# Side-chain replacements in a minibinder against a methyl-accepting transducer domain

The target is a methyl-accepting transducer domain-containing protein from Gammaproteobacteria: MSKQSDIIGSIVQTIRGIADQTNLLALNAAIEAARAGEHGRGFAVVADEVRSLAARTSQATVEIVEVVRKNHDLSTSAVTSMQSSLSRTGLGVELANEAGEVILEIQQGSRHVVDAISQFNSTLQLQ

The starting binder has 65 residues: SEREEAERELYRALRAFQRALERLRAIAREGVSDETFREFEEAAREYDRRAQRLFEALRRFAEVS

Folding the sequences together gives this model.
């Protein structure tokens, strides 16, 4: 996990903590507003709004974590694909080298045949 | 660098969001009344603005990385 991913994760955790605390204080404020009766009605409405803000804040952290994770997965996939491509390229080079060795062996063998034929032909010409 | 600037903005936005929460908490501790209603509403709006700016800063930081 990169240093940047650690920073984002830490900040998201802090945001979730803030949202939880906001939700709790809004709930307490709503309870106190209800106990205050008519004098607490406006405060109760705002407390409900604050609780809604806390919920939206928490949901936004979920969405951000998903975006960050998706981007990390795409980067990891790209690195894995590149590593797999490099591995396949390395295997191809190895196979080409092995094929090259076989070709050299065939050429050496073919040269022995050609040399033998040439030696045979030279023998016939000397008669 | 662009990354360093985005990181600085991110931590600044986080601190502003934390202060917005503390403001809400302080007003709630003063007590529920018609007199504190306006302050609480204003603090709630500030909390919302700071949250939006923080998420924007967080997205920018993630994008430059």
């Amino acid at each position: 996990m990169s240093k940047q991913s650690d920073i984002i994760g830490s900040i998201v955790q802090t945001i979730r903590g803030i949202a939880d605390q906001t939700n709790l204080l809004a709930l307490n404020a709503a309870i106190e507003a209800a106990r205050a009766g008519e004098h607490g009605r406006g405060f109760a409405v705002v407390a409900d709004e604050v609780r809604s803000l806390a919920a939206r804040t928490s949901q936004a952290t979920v969405e951000i974590v998903e975006v960050v994770r998706k981007n990390h997965d795409l980067s990891t996939s790209a690195v894995t694909s590149m590593q797999s491509s490099l591995s396949r390229t390395g295997l191809g080079v190895e196979l080409a080298n092995e094929a090259g060795e076989v070709i050299l062996e065939i050429q050496q063998g073919s040269r022995h045949v050609v040399d033998a034929i040439s030696q045979f032909n030279s023998t016939l010409q000397l008669q | 660098s662009e990354r360093e600037e985005a990181e600085r903005e991110l931590y600044r936005a986080l601190r502003a969001f934390q202060r917005a929460l503390e403001r809400l908490r302080a007003i709630a501790r003063e007590g529920v009344s018609d007199e504190t209603f306006r302050e609480f509403e204003e603090a709630a709006r500030e909390y919302d603005r700071r949250a939006q700016r923080l998420f924007e800063a967080l997205r920018r930081f993630a994008e430059v990385s």

The site is helical and largely nonpolar. It includes target I7, I8, I11, I15, I18 and L25 along one stretch and F43, V46, V50, L53 and I64 along another, interspersed with polar residues such as Q21 and T22. The binder has two helices joined by a loop, and at the outset it cannot be placed reliably on the target.

All structures and binding effects described here are computed rather than measured. Each variant is compared with the parent sequence, meaning the best design up to that point.

## A44->G

Binder A44 lies in helix 2 and has no assignable contacts. The calculation disfavors glycine, and placement stays uncertain. Glycine's flexibility may destabilize the helix.

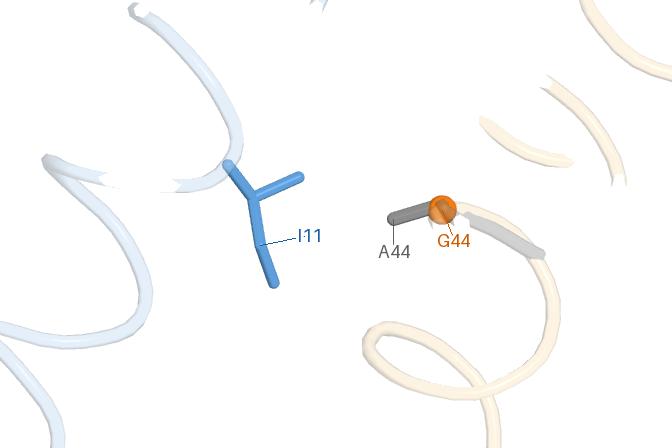
A44->G near target I11, with the old binder overlaid on the new pose, the old side chain gray, the new residue orange and the target blue. Only one of the repeated predictions is pictured each time, with dashes for its possible hydrogen bonds; some don't hold up in repeat predictions, and the text doesn't count them.

## A28->L

Binder A28, in helix 1, likewise has no established partner. Leucine is disfavored. The binder still lacks a dependable pose, so contacts cannot explain the result.

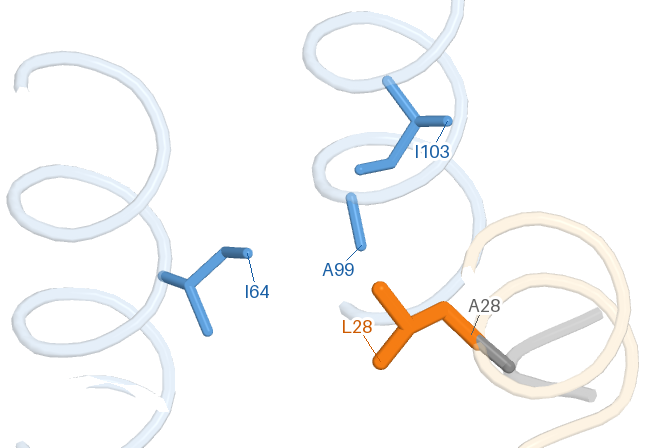
A28->L with target I64, A99 and I103, the old binder overlaid on the new pose.

## A62->I

Binder A62 sits near the end of helix 2, with no defined contacts. The calculation favors isoleucine, and this variant becomes the parent sequence. A credible pose emerges in which I62 rests against target I8, suggesting that the larger nonpolar side chain helps anchor this end.

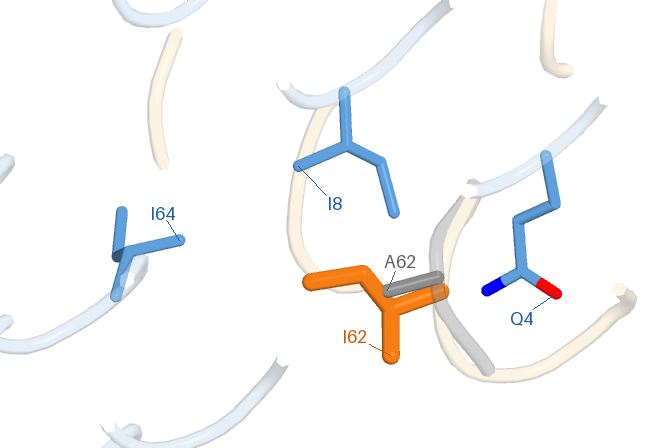
A62->I with target Q4, I8 and I64, the old binder overlaid on the new pose.

## Y11->I/D48->E

Binder Y11, in helix 1, lies against target I7 and I11, while D48, in helix 2, meets target L53. The pair is strongly disfavored, and the pose becomes unreliable. Lost aromatic packing or a poorly fitting longer acid could be responsible.

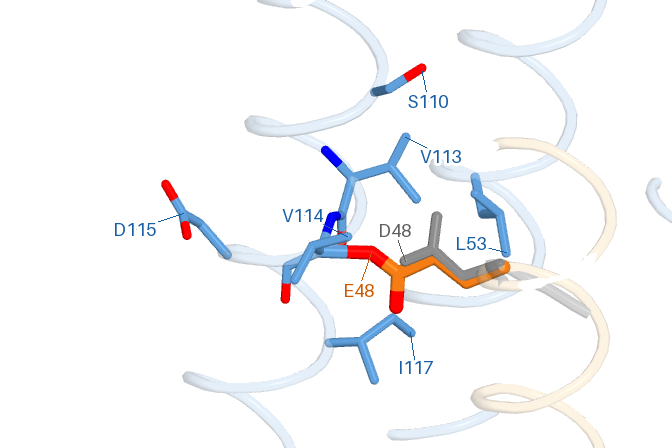
D48->E with target residues including L53, V113 and V114.

## Y47->W

Binder Y47, in helix 2, hydrogen-bonds to target T22 and packs against T22 and L53. The calculation is essentially indifferent to tryptophan, so tyrosine stays. W47 keeps these interactions and reaches target A54, but binder F40 loses target V50, which may offset the gain.

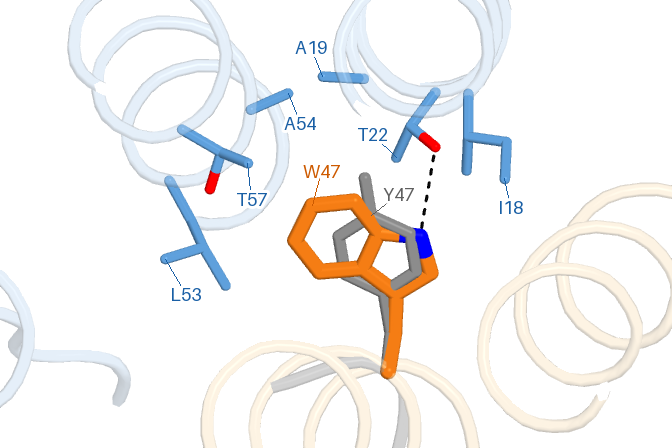
Y47->W with target T22, L53 and A54, the old binder overlaid on the new pose.

## Q52->R/F55->Y

In binder helix 2, Q52 has no persistent partner, whereas F55 nestles among target I15, T57, A60, T61 and I64. The calculation heavily disfavors this variant, which has no trustworthy placement. Burying a hydroxyl at position 55 is a plausible cost, although the arginine may also contribute.

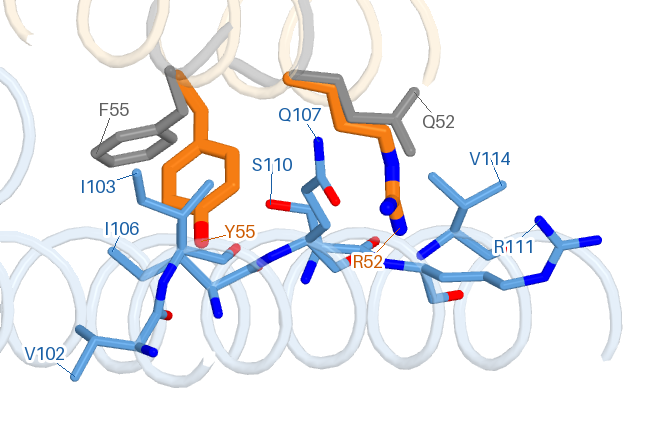
Q52->R/F55->Y overlaid on the earlier pose, with target residues including I103, I106 and S110.

## Y47->M/L58->K

Binder Y47 contacts target T22 and L53, and L58, farther along helix 2, contacts target I64. Replacing both is strongly disfavored and leaves the pose unresolved. Methionine lacks tyrosine's hydrogen-bonding hydroxyl, and lysine brings charge to a nonpolar patch; either could account for the loss.

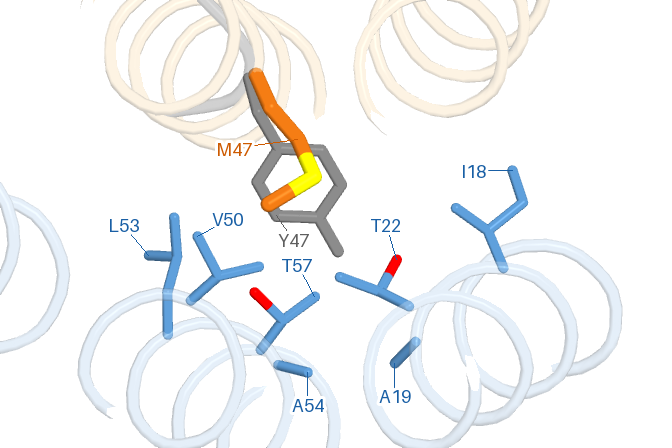
Y47->M overlaid on the earlier pose, with target T22, V50 and L53.

## F37->E

Binder F37, early in helix 2, touches target G42, F43 and V46. Glutamate is strongly favored by the calculation and enters the parent sequence. E37 retains the G42 and F43 contacts, while binder V32 loses target A33. Contacts alone do not explain the gain; perhaps the bulky ring hinders seating of this end.

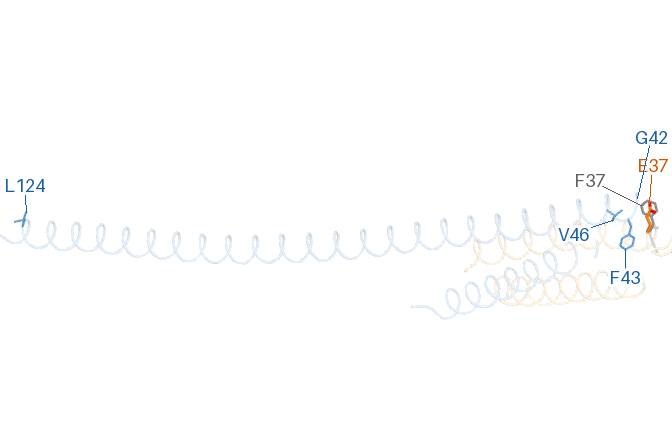
F37->E with target G42, F43 and V46.

## R25->K

Binder R25, in helix 1, donates a hydrogen bond to target Q21. Lysine makes little difference and is not adopted. It forms a hydrogen bond to the same residue, so either long basic side chain appears adequate.

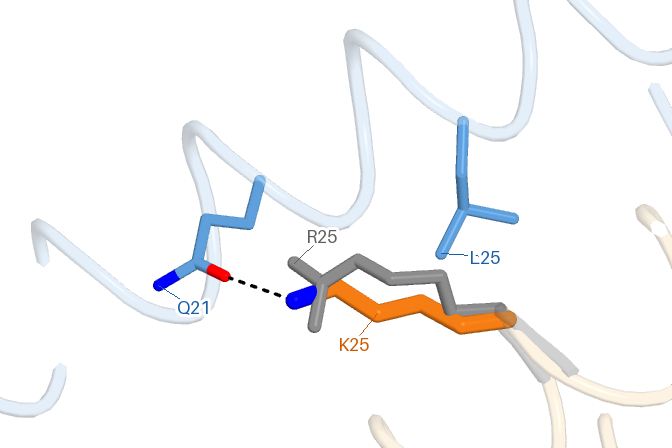
R25->K with target Q21 and L25.

## L54->A

Binder L54, in helix 2, leans on target I15. The calculation disfavors shortening it to alanine, which makes no lasting contact. Binder L14 picks up target I11 and I15, but apparently this does not compensate.

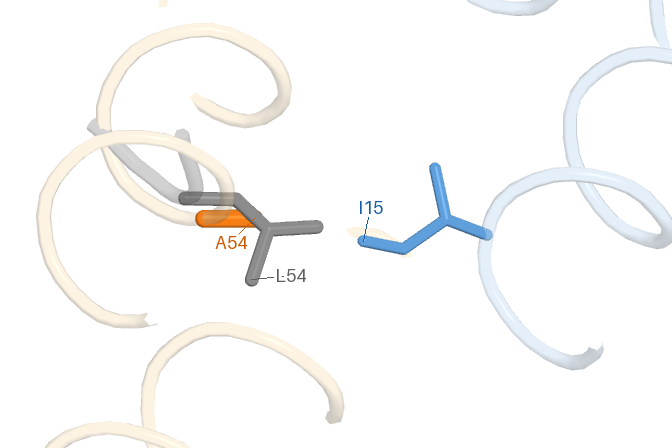
L54->A beside target I15.

## F55->V

Binder F55 spans the patch between target I15 and I64. Valine is disfavored. It reaches only target A60, which suggests that this position needs size as well as nonpolar character.

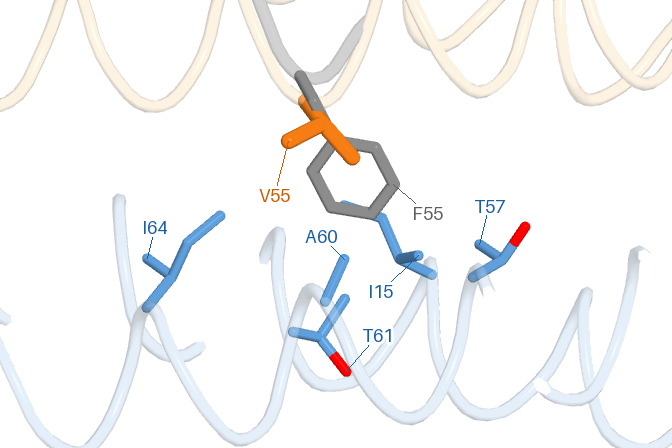
F55->V with target I15, T57, A60, T61 and I64.

## E37->A

Binder E37 sits against target G42 and F43. Alanine is neither favored nor disfavored, and glutamate remains. A37 touches only F43, and binder F40 loses target L25. The earlier gain at position 37 therefore probably owes more to removing phenylalanine than to adding charge.

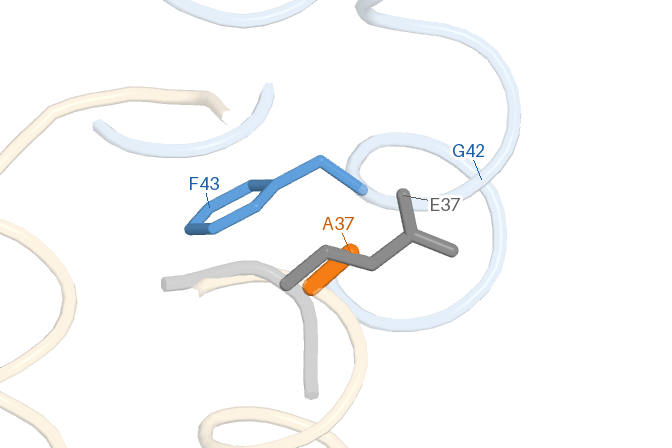
E37->A with target G42 and F43.

## L24->V

From helix 1, binder L24 bridges target L25 and V50. The calculation disfavors valine. V24 holds neither contact, probably because it is too short, and its branching near the backbone is also less suited to a helix.

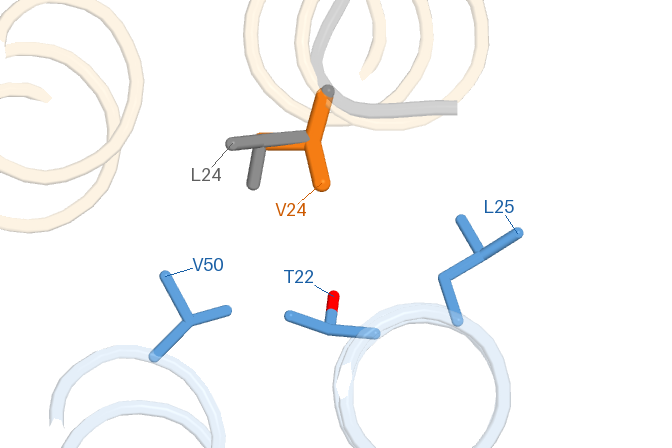
L24->V with target T22, L25 and V50.

## E7->G

Binder E7, in helix 1, only grazes target I7. Glycine is disfavored and has no stable partner. With so little contact lost, reduced helix stability is a likelier cause.

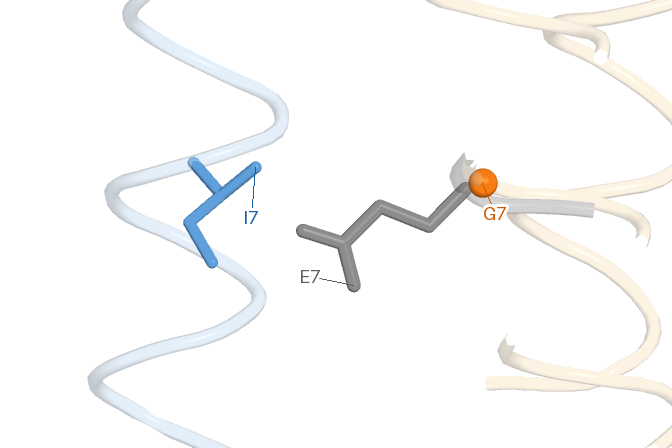
E7->G beside target I7.

## R3->Y

Binder R3, at the start of helix 1, lies near the similarly charged target K3. Tyrosine leaves the prediction about level and is not kept. It brushes target Q4 and I7, and removing the charge repulsion seems to offer little in itself.

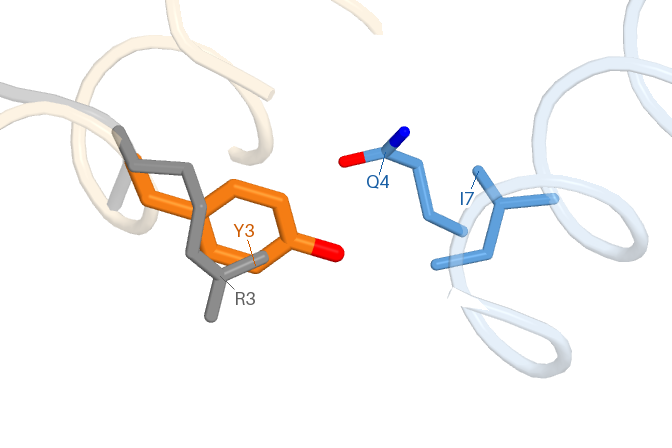
R3->Y with target Q4 and I7.

## V32->F

Binder V32, in the loop, contacts target E32, A36 and F43. Phenylalanine is disfavored by a wide margin. It trades target E32 for A33 while keeping the others, so the ring may be too large to let the loop settle.

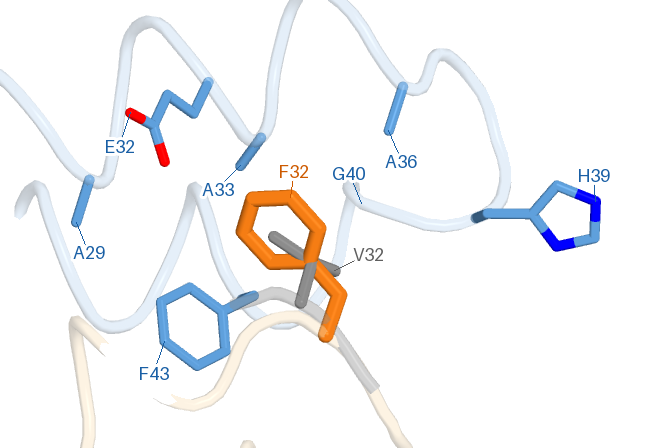
V32->F with target E32, A33, A36 and F43.

## E7->I

This replacement puts a nonpolar residue at binder E7, which lightly touches target I7. The calculation disfavors it, and the isoleucine finds no consistent contact. Both glycine and isoleucine remove a charged, helix-compatible residue, so glutamate may mainly support the binder's own fold.

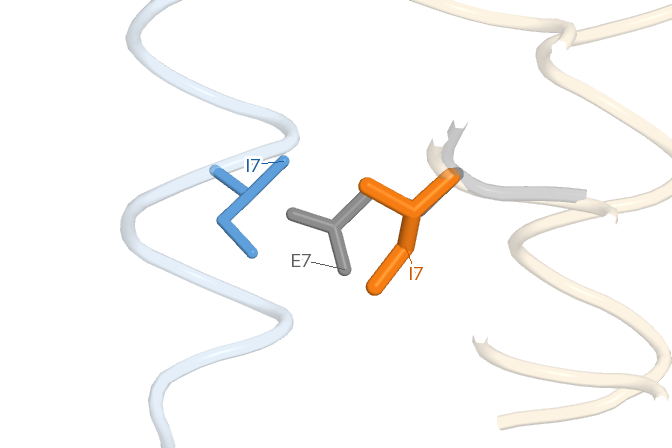
E7->I beside target I7.

## R3->L/L21->F

In binder helix 1, R3 is close to target K3, and L21 meets target I18, Q21 and T22. The pair is favored and becomes the parent sequence. L3 contacts target Q4, while F21 keeps leucine's partners and adds target L25.

Elsewhere, binder R25 gains target L25 and binder L58 gains target I8, while binder L14, F17 and Q18 lose target T14, T57 and I18, respectively. Broader packing around target L25 may help, but neither replacement is tested alone.

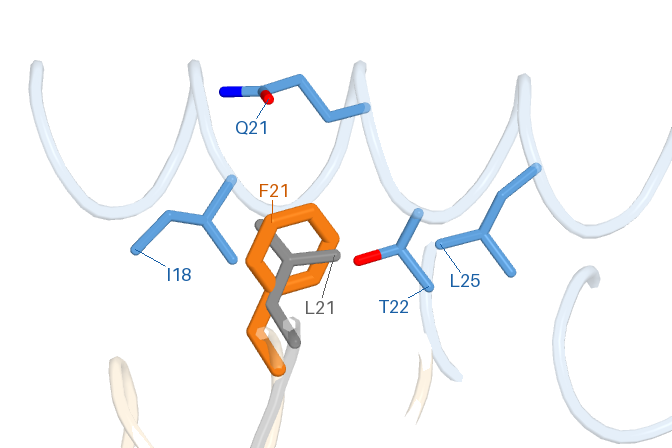
L21->F with target I18, Q21, T22 and L25.

## T36->S

Binder T36, early in helix 2, makes marginal contact with target F43. Serine is roughly neutral in the calculation, so threonine stays. The contact remains faint, suggesting that threonine's methyl group contributes little.

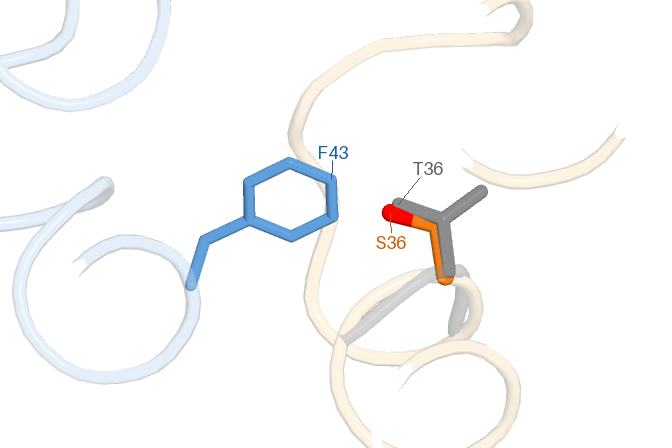
T36->S beside target F43.

## The final design and what the target prefers

The best design carries R3->L/L21->F/F37->E/A62->I. It is strongly favored over the start and has a confident predicted interface.

Final sequence: SELEEAERELYRALRAFQRAFERLRAIAREGVSDETEREFEEAAREYDRRAQRLFEALRRFIEVS

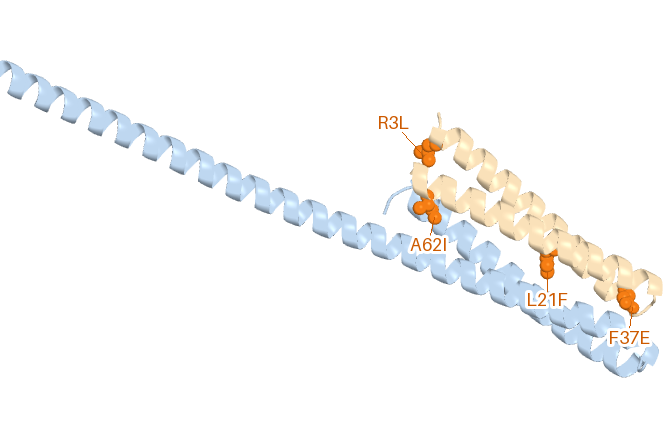
The final complex, with the target pale blue, the binder pale orange and side chains that differ from the start as orange spheres.

The predictions favor a long nonpolar face built from both binder helices. At one end, binder Y11, L58, F61 and I62 cover the region around target I7, I8 and I64, with isoleucine preferred over alanine at 62. Toward the middle, binder L54 and F55 meet target I15, and binder F21 and L24 meet target L25. Binder position 47 accepts tyrosine or tryptophan, both aromatics that hydrogen-bond to target T22. Near the loop, binder F40 packs broadly around target F43, V46 and V50, although no variant tests it.

The calculation prefers valine to phenylalanine at binder position 32, and glutamate or alanine to phenylalanine at 37. It tolerates conservative replacements at 25 and 36. For predicted binding, the changes to avoid are shorter side chains at 24, 54 and 55, glycine at the helical positions tested, and isoleucine in place of E7. Added polarity at 55 or 58 also looks unfavorable, though that evidence comes only from paired replacements.